Client: What is the target?

Consultant: It is a TipAS antibiotic-recognition domain-containing protein from Actinomycetes, possibly just one domain of it. The site is mostly helical, with aromatic and aliphatic side chains among charged ones.

Client: Here is the target sequence: MSISTIDTEDADRCRRALAEEQAASLAATANWAHVDKDRVHRDWHDLYGEIAAAITAGAQPRDEAVQELIARHHAVVSRFYTPSMDAYLGMALLYAEDEDMRTWHTSYHPRMVEFLGAAIRHYTDTRR

And the starting 84-residue minibinder: MSEELYQFILKVIGQEKNGYLSQEAYEEIAKFAIENGYTVEELIEAMIAVEEDMASIMNGLKFISENKKEKLKAELREIYKAAQ

Structure prediction before any mutation:
Amino acid sequence: MSISTIDTEDADRCRRALAEEQAASLAATANWAHVDKDRVHRDWHDLYGEIAAAITAGAQPRDEAVQELIARHHAVVSRFYTPSMDAYLGMALLYAEDEDMRTWHTSYHPRMVEFLGAAIRHYTDTRR
Amino acid sequence: MSEELYQFILKVIGQEKNGYLSQEAYEEIAKFAIENGYTVEELIEAMIAVEEDMASIMNGLKFISENKKEKLKAELREIYKAAQ
Repeated sequence: MSISTIDTEDADRCRRALAEEQAASLAATANWAHVDKDRVHRDWHDLYGEIAAAITAGAQPRDEAVQELIARHHAVVSRFYTPSMDAYLGMALLYAEDEDMRTWHTSYHPRMVEFLGAAIRHYTDTRR
Repeated sequence: MSEELYQFILKVIGQEKNGYLSQEAYEEIAKFAIENGYTVEELIEAMIAVEEDMASIMNGLKFISENKKEKLKAELREIYKAAQ
């Protein structure tokens, strides 16, 4: 269930939800001052290492073990603000569309962005 | 860095139809900066600050690449000049 199969209207709704929720959260929380960003960086590093190992081992985006990793991914994001399912899927779109974000994720595994897109799409589809 | 510019940029970002700043949105931000007496350097500084804060959710770092910064500066200089 590749993220690239999302139609344009649904993708735009997700991108808008992300932008709106992030902007509102930054405005309301003194630019995410409540977040321990050094801890976030370490936790992302560990989590993306685990996801990369799962990809290398041949795991599929829909596997229950992978979906548990995505629940942890969602929990790290939720330290900043709890995204709607649309905004969370919008985040997966942004990983693919932003050069810096794509480069960061690809540094963990060449298929990371596409794997996360499919895994997050499944996560959000099962929780709408 | 101007808090007024920062908050105006966030407002415009949150109103975008498909989640990306359109050319029209950049022009709106530049017009606001000019009308309120901000220089293009002040506008660039505020925009980079917004982008770095937004980037921090992804990796815990307030960082955007030099390539992204240079593209943003060039775009804002052109739009600011055109809006004067």

Consultant: All structures and effects on binding here are computed, not measured, and may be mistaken. Each mutant is compared with the parent, the best design so far.

Client: What about Met54→Tyr with Asn59→Glu? The binder's Met54, in helix 3, rests on target Leu26, while loop residue Asn59 touches target His41 and Trp104.

Consultant: Predicted affinity falls sharply. Glu59 keeps both partners, but Tyr54 loses Leu26, perhaps because a rigid ring fits less well than flexible methionine.

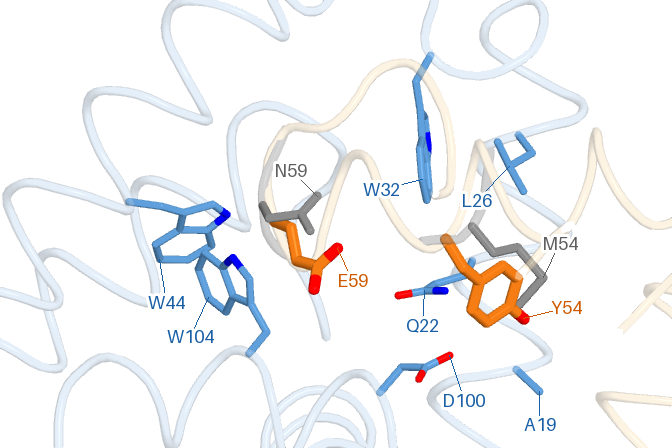
Met54→Tyr and Asn59→Glu near target Leu26 and Trp104, with old side chains gray, new ones orange and target residues blue. The close-ups each come from a single predicted structure, whose polar contacts are dashed; the description keeps to bonds found in a majority of the models.

Client: And Ser56→Trp with Asn59→Tyr? Ser56, in helix 3, lies against target Lys37.

Consultant: The pair is predicted to be neutral. Trp56 adds target Asn31 and Trp32, and Tyr59 hydrogen-bonds to the backbone of target Met101, yet the extra contact brings no clear gain.

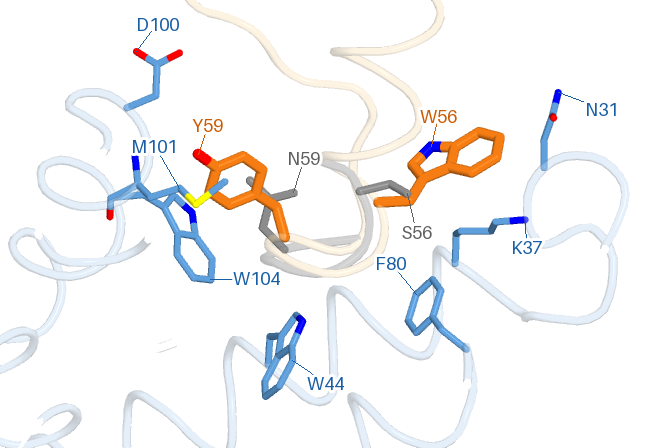
Ser56→Trp and Asn59→Tyr near target Asn31, Lys37 and Met101.

Client: Gln15→Phe with Asn18→Ser? Gln15, in helix 1, has no lasting partner; loop residue Asn18 meets target Asp12.

Consultant: This is expected to hurt. Phe15 finds no partner either, and Ser18 seems too short to reach Asp12.

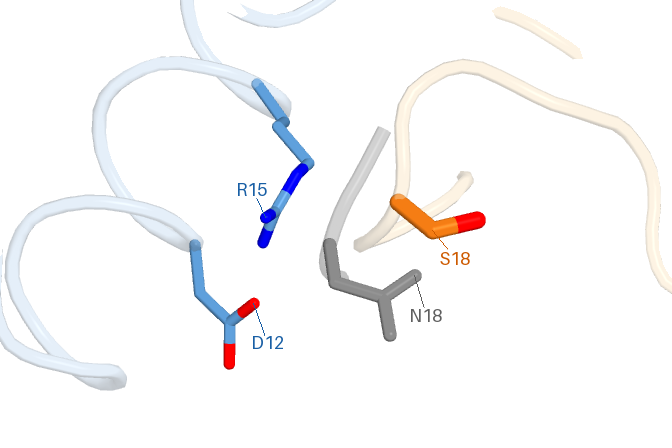
Asn18→Ser beside target Asp12 and Arg15.

Client: Ile57→Arg with Gly60→Asn? Ile57, in helix 3, contacts target Trp32, Phe80 and Tyr81, and its backbone bonds to Trp44. Gly60, in the following loop, skims target His41 and Trp44.

Consultant: The modelled interface deteriorates badly. Arg57 hydrogen-bonds to target Gln22 and Tyr81, and Asn60 to His41, but burying a charge among aromatic rings may cost more than those bonds repay.

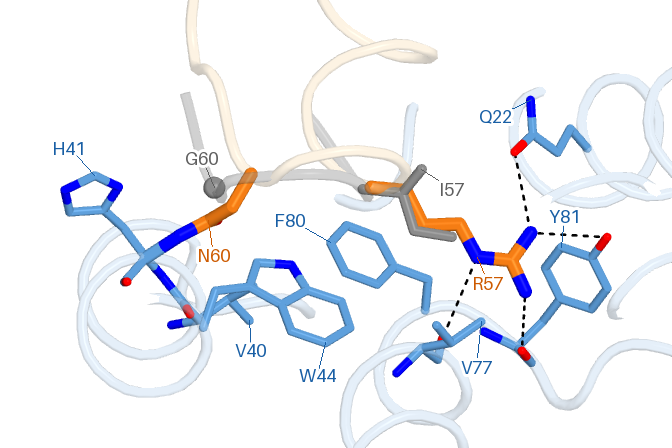
Ile57→Arg and Gly60→Asn near target His41, Phe80 and Tyr81.

Client: What of Ile57→Ala, in that aromatic cluster, with Phe63→Asn, at a loop position lacking a steady partner?

Consultant: The modelled interface improves, and this becomes the parent. Ala57 retains target Trp32 and Phe80, while Asn63 stays uninvolved. Binder Asp53 gains a salt bridge to target Lys37, and Met54 a backbone bond to target Gln22. A smaller residue may let helix 3 settle better, though neither change is tested alone.

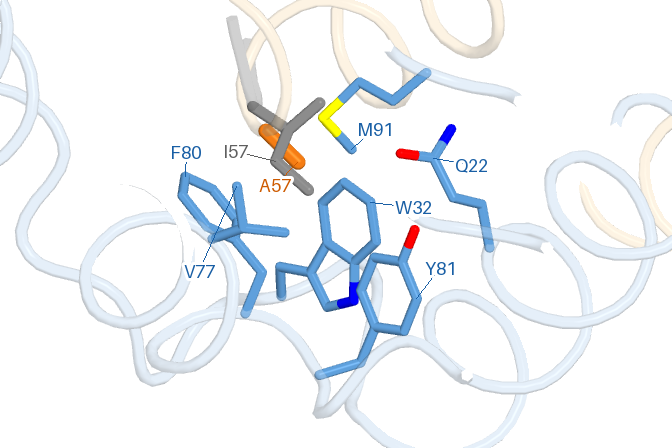
Ile57→Ala beside target Trp32, Phe80 and Tyr81.

Client: Asn18→Arg with Lys62→Leu? These loop residues touch target Asp12 and His41, respectively.

Consultant: Predicted affinity holds about level. Arg18 forms a salt bridge with Asp12, possibly offset by repulsion from target Arg15. Leu62 lets go of His41.

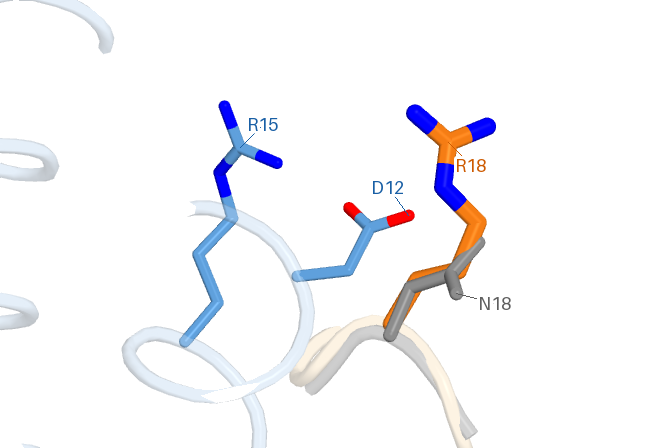
Asn18→Arg near target Asp12 and Arg15.

Client: In helix 1, Tyr6 leans on target Asn31, and Leu10 on Ala23, Leu26 and Ala27. How do Tyr6→Glu and Leu10→Ile fare?

Consultant: They are predicted to be deleterious. Glu6 hydrogen-bonds to Asn31, but Ile10 misses Ala27. Leucine's shape may suit this nonpolar patch better.

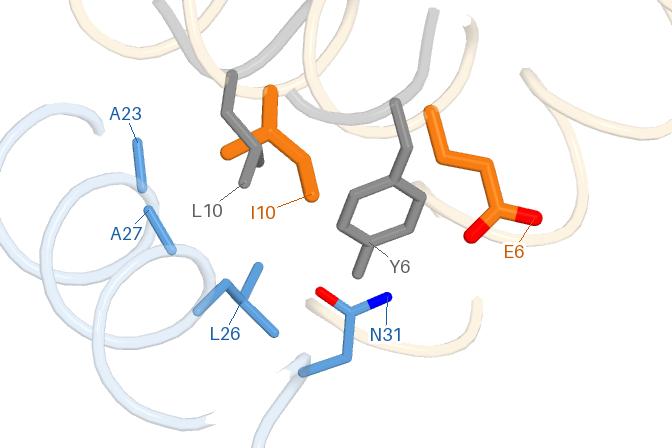
Tyr6→Glu and Leu10→Ile along target Ala23, Leu26, Ala27 and Asn31.

Client: Lys17→Glu with Ala57→Leu? The loop backbone at Lys17 bonds to target Arg16; Ala57 touches target Trp32 and Phe80.

Consultant: Predicted affinity falls. Glu17 loses that bond. Leu57 adds target Val77, Tyr81 and Met91, but neighboring binder contacts slip, suggesting that bulk here displaces helix 3.

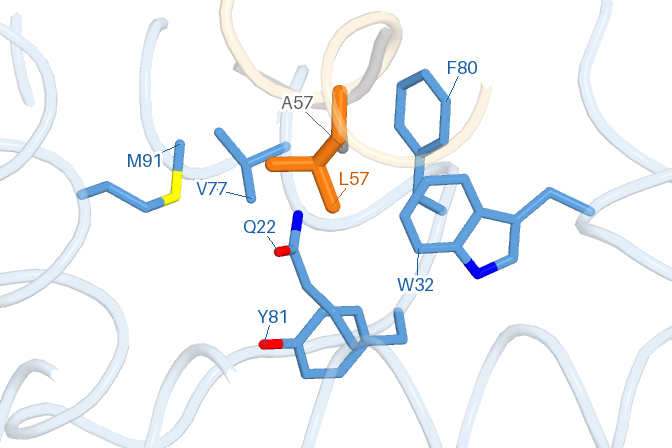
Ala57→Leu among target Trp32, Val77, Phe80, Tyr81 and Met91.

Client: Lys17→Ala with Asp53→Phe? Besides Lys17's backbone bond, that involves Asp53, which touches target Leu26 and pairs with Lys37.

Consultant: This is expected to hurt greatly. Ala17 makes only glancing contact, Phe53 turns to target Asn31 and Trp32, and the binder shifts, losing helix 1 contacts. The salt bridge may have helped position it.

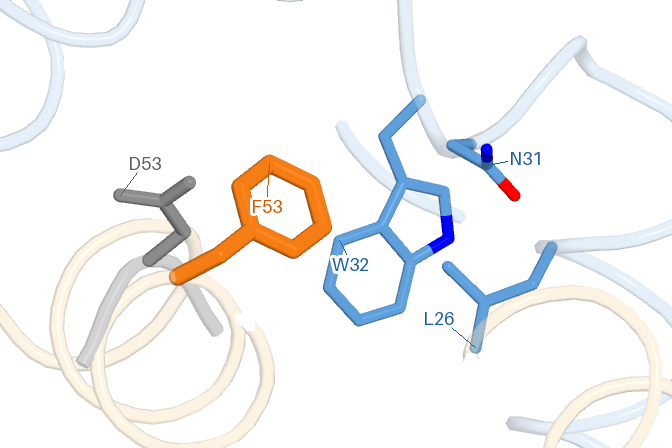
Asp53→Phe near target Leu26, Asn31 and Trp32, with the old binder overlaid on the new pose.

Client: Gly60→Tyr with Lys68→Arg? Gly60 grazes target His41, Trp44 and Trp104; Lys68, in helix 4, pairs with target Asp98.

Consultant: Together they are predicted to be neutral. Tyr60 lies against target Asp100, Met101 and Trp104, while Arg68 drops the salt bridge. Gain and loss may cancel.

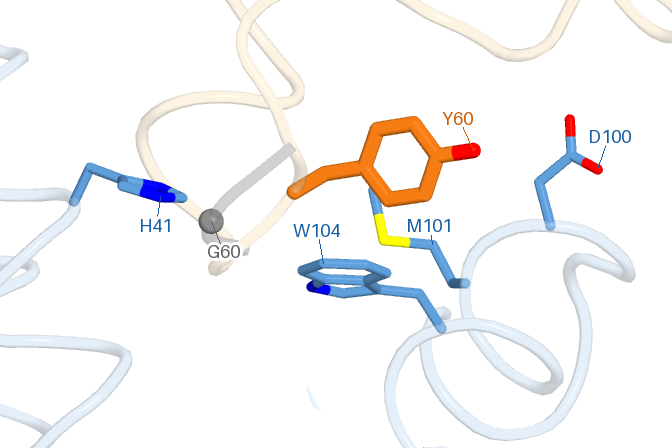
Gly60→Tyr beside target Asp100, Met101 and Trp104.

Client: Leu10→Ala with Gly14→Glu? Leu10 covers the nonpolar patch, and Gly14, a turn along, brushes target Ala19, Glu20 and Ala23.

Consultant: Predicted affinity drops steeply. Ala10 keeps only target Leu26, and Glu14 presses on Ala23 and Ala24. Lost hydrophobic cover and crowding between the helices are both plausible causes.

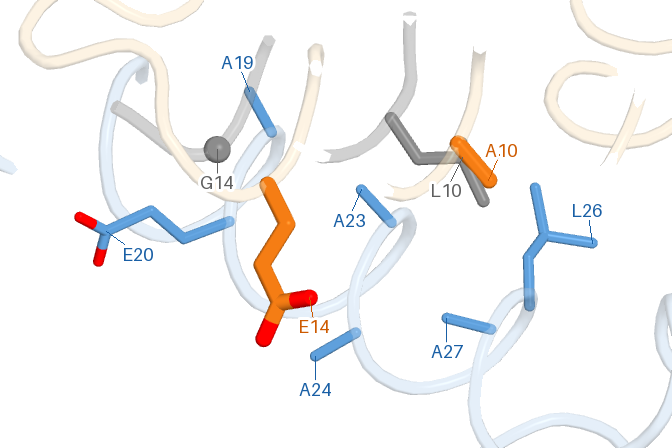
Leu10→Ala and Gly14→Glu facing target Ala23, Ala24, Leu26 and Ala27.

Client: Ala55→Arg with Asn59→Tyr? Ala55, in helix 3, hardly reaches target Met101; Asn59 now rests on Met101 and Trp104.

Consultant: The pair is predicted to be strongly deleterious. Arg55 meets target Leu94 and Met101, Tyr59 swings toward Gln22 and Tyr95, and binder Asp53 loses its salt bridge. Tyr59 was tolerated earlier, so I suspect the arginine or the combined bulk, though the parent differs too.

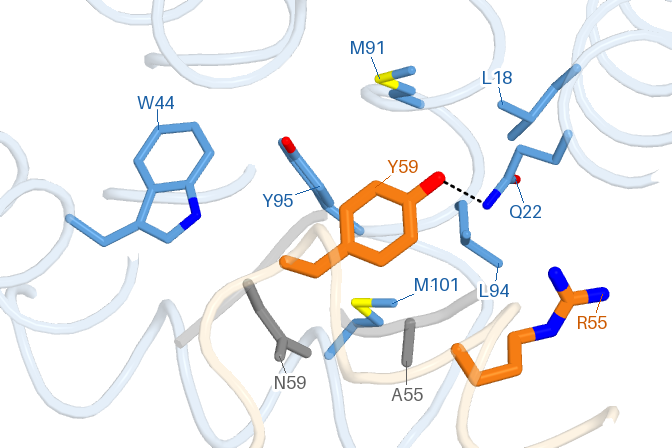
Ala55→Arg and Asn59→Tyr near target Gln22, Leu94, Tyr95 and Met101.

Client: Lys17→Glu with Gly60→Met? Lys17 has its backbone bond to target Arg16, and Gly60 only light contacts.

Consultant: The modelled interface deteriorates. The bond survives, and Met60 reaches target His41, Trp44, His45 and Trp104, so contacts offer no explanation. Glu17, shared with another weaker mutant, is a suspect.

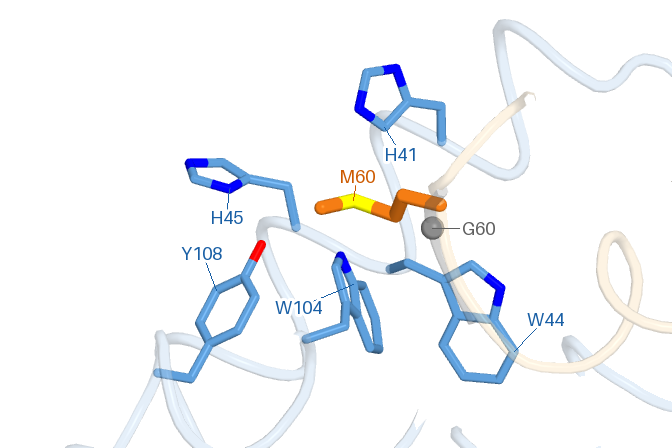
Gly60→Met among target His41, Trp44, His45 and Trp104.

Client: Tyr6→Phe with Ile64→Tyr? Tyr6 sits on target Asn31, and loop residue Ile64 scarcely meets target Asp100.

Consultant: Expect these to hurt considerably. Phe6 keeps Asn31 and Tyr64 settles on Asp100, but binder Asp53 and Ser56 both lose target Lys37. That loss may matter, though its cause is unclear.

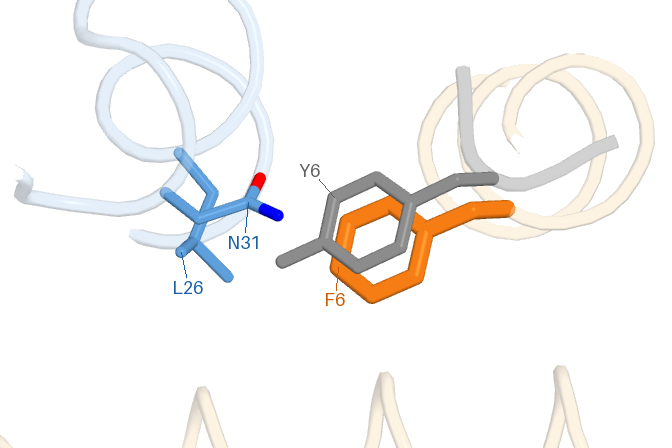
Tyr6→Phe beside target Leu26 and Asn31.

Client: Tyr6→Leu with Asn18→Ser, where the old residues touch target Asn31 and Asp12?

Consultant: Predicted affinity declines. Leu6 hardly reaches Asn31, and Ser18 again loses Asp12. Both side chains are probably too short.

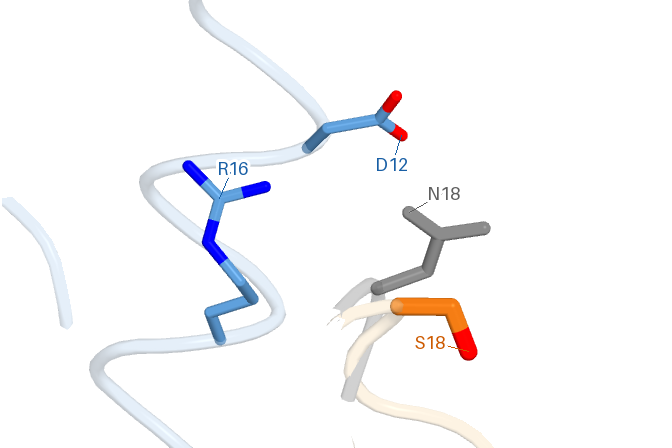
Asn18→Ser near target Asp12 and Arg16.

Client: Glu3→Gln with Asn59→Gly? Glu3, in helix 1, hydrogen-bonds to target Asn31; Asn59 lies on target Met101 and Trp104.

Consultant: This is predicted to be beneficial and becomes the parent. Gln3 keeps its bond, Gly59 bonds to Trp104 through its backbone, and binder Leu61 gains Met101. Glycine may let the loop fit more closely, although removing Glu3's charge could also contribute.

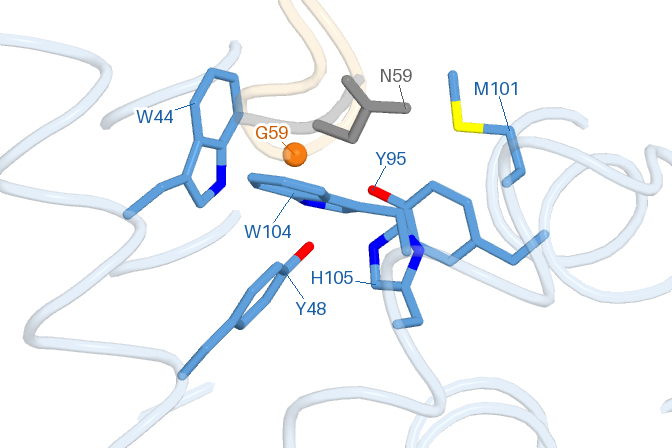
Asn59→Gly near target Tyr95, Met101 and Trp104.

Client: Lys17→Tyr with Gly59→Ile? Both old residues make backbone bonds, to target Arg16 and Trp104 respectively.

Consultant: Predicted affinity is essentially unchanged, so the parent stays. Tyr17 rests on target Ala19, and Ile59 on Tyr95, Met101 and Trp104. Nonpolar contact seems to compensate for the two lost bonds.

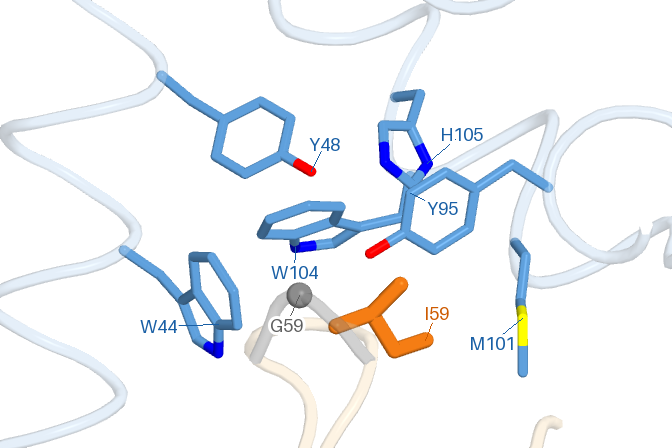
Gly59→Ile beside target Tyr95, Met101 and Trp104.

Client: Which design is best overall?

Consultant: The one carrying Glu3→Gln, Ile57→Ala, Asn59→Gly and Phe63→Asn. It is predicted to bind better than the start, with a confidently modelled interface.

Its sequence is: MSQELYQFILKVIGQEKNGYLSQEAYEEIAKFAIENGYTVEELIEAMIAVEEDMASAMGGLKNISENKKEKLKAELREIYKAAQ

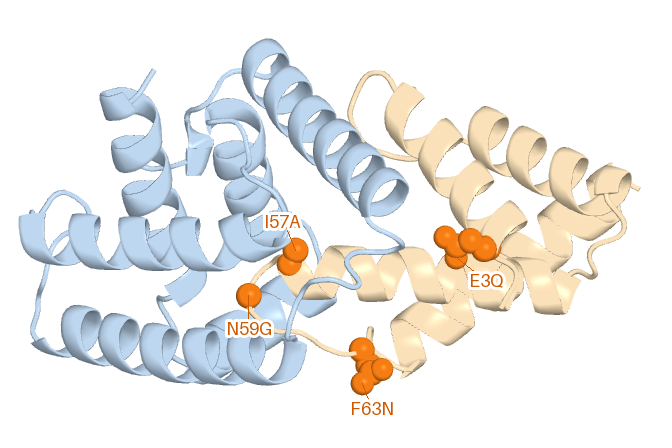
The whole final complex, with the target pale blue, the binder pale orange and side chains that differ from the start as orange spheres.

Client: So what does this target want?

Consultant: Since changes came in pairs, single-position lessons are inferences. In binder helix 1, the predictions favor leucine at 10 over target Ala23, Leu26 and Ala27, tyrosine at 6 against target Asn31, and glycine at 14. Position 18 should reach target Asp12.

In helix 3, they favor aspartate at 53 for target Lys37, methionine at 54 against target Leu26, and small alanine at 57 beside target Trp32 and Phe80. In the next loop, Met58, never varied, nestles among target Leu18, Met91, Leu94 and Met101. Glycine suits 59, though isoleucine appears tolerated, and binder Ser65 and Lys68 engage target Asp100 and Asp98.

The predictions argue against arginine at 55 or 57, glutamate at 17, serine at 18, aromatic rings at 53 or 54, and adding bulk merely to make more contacts.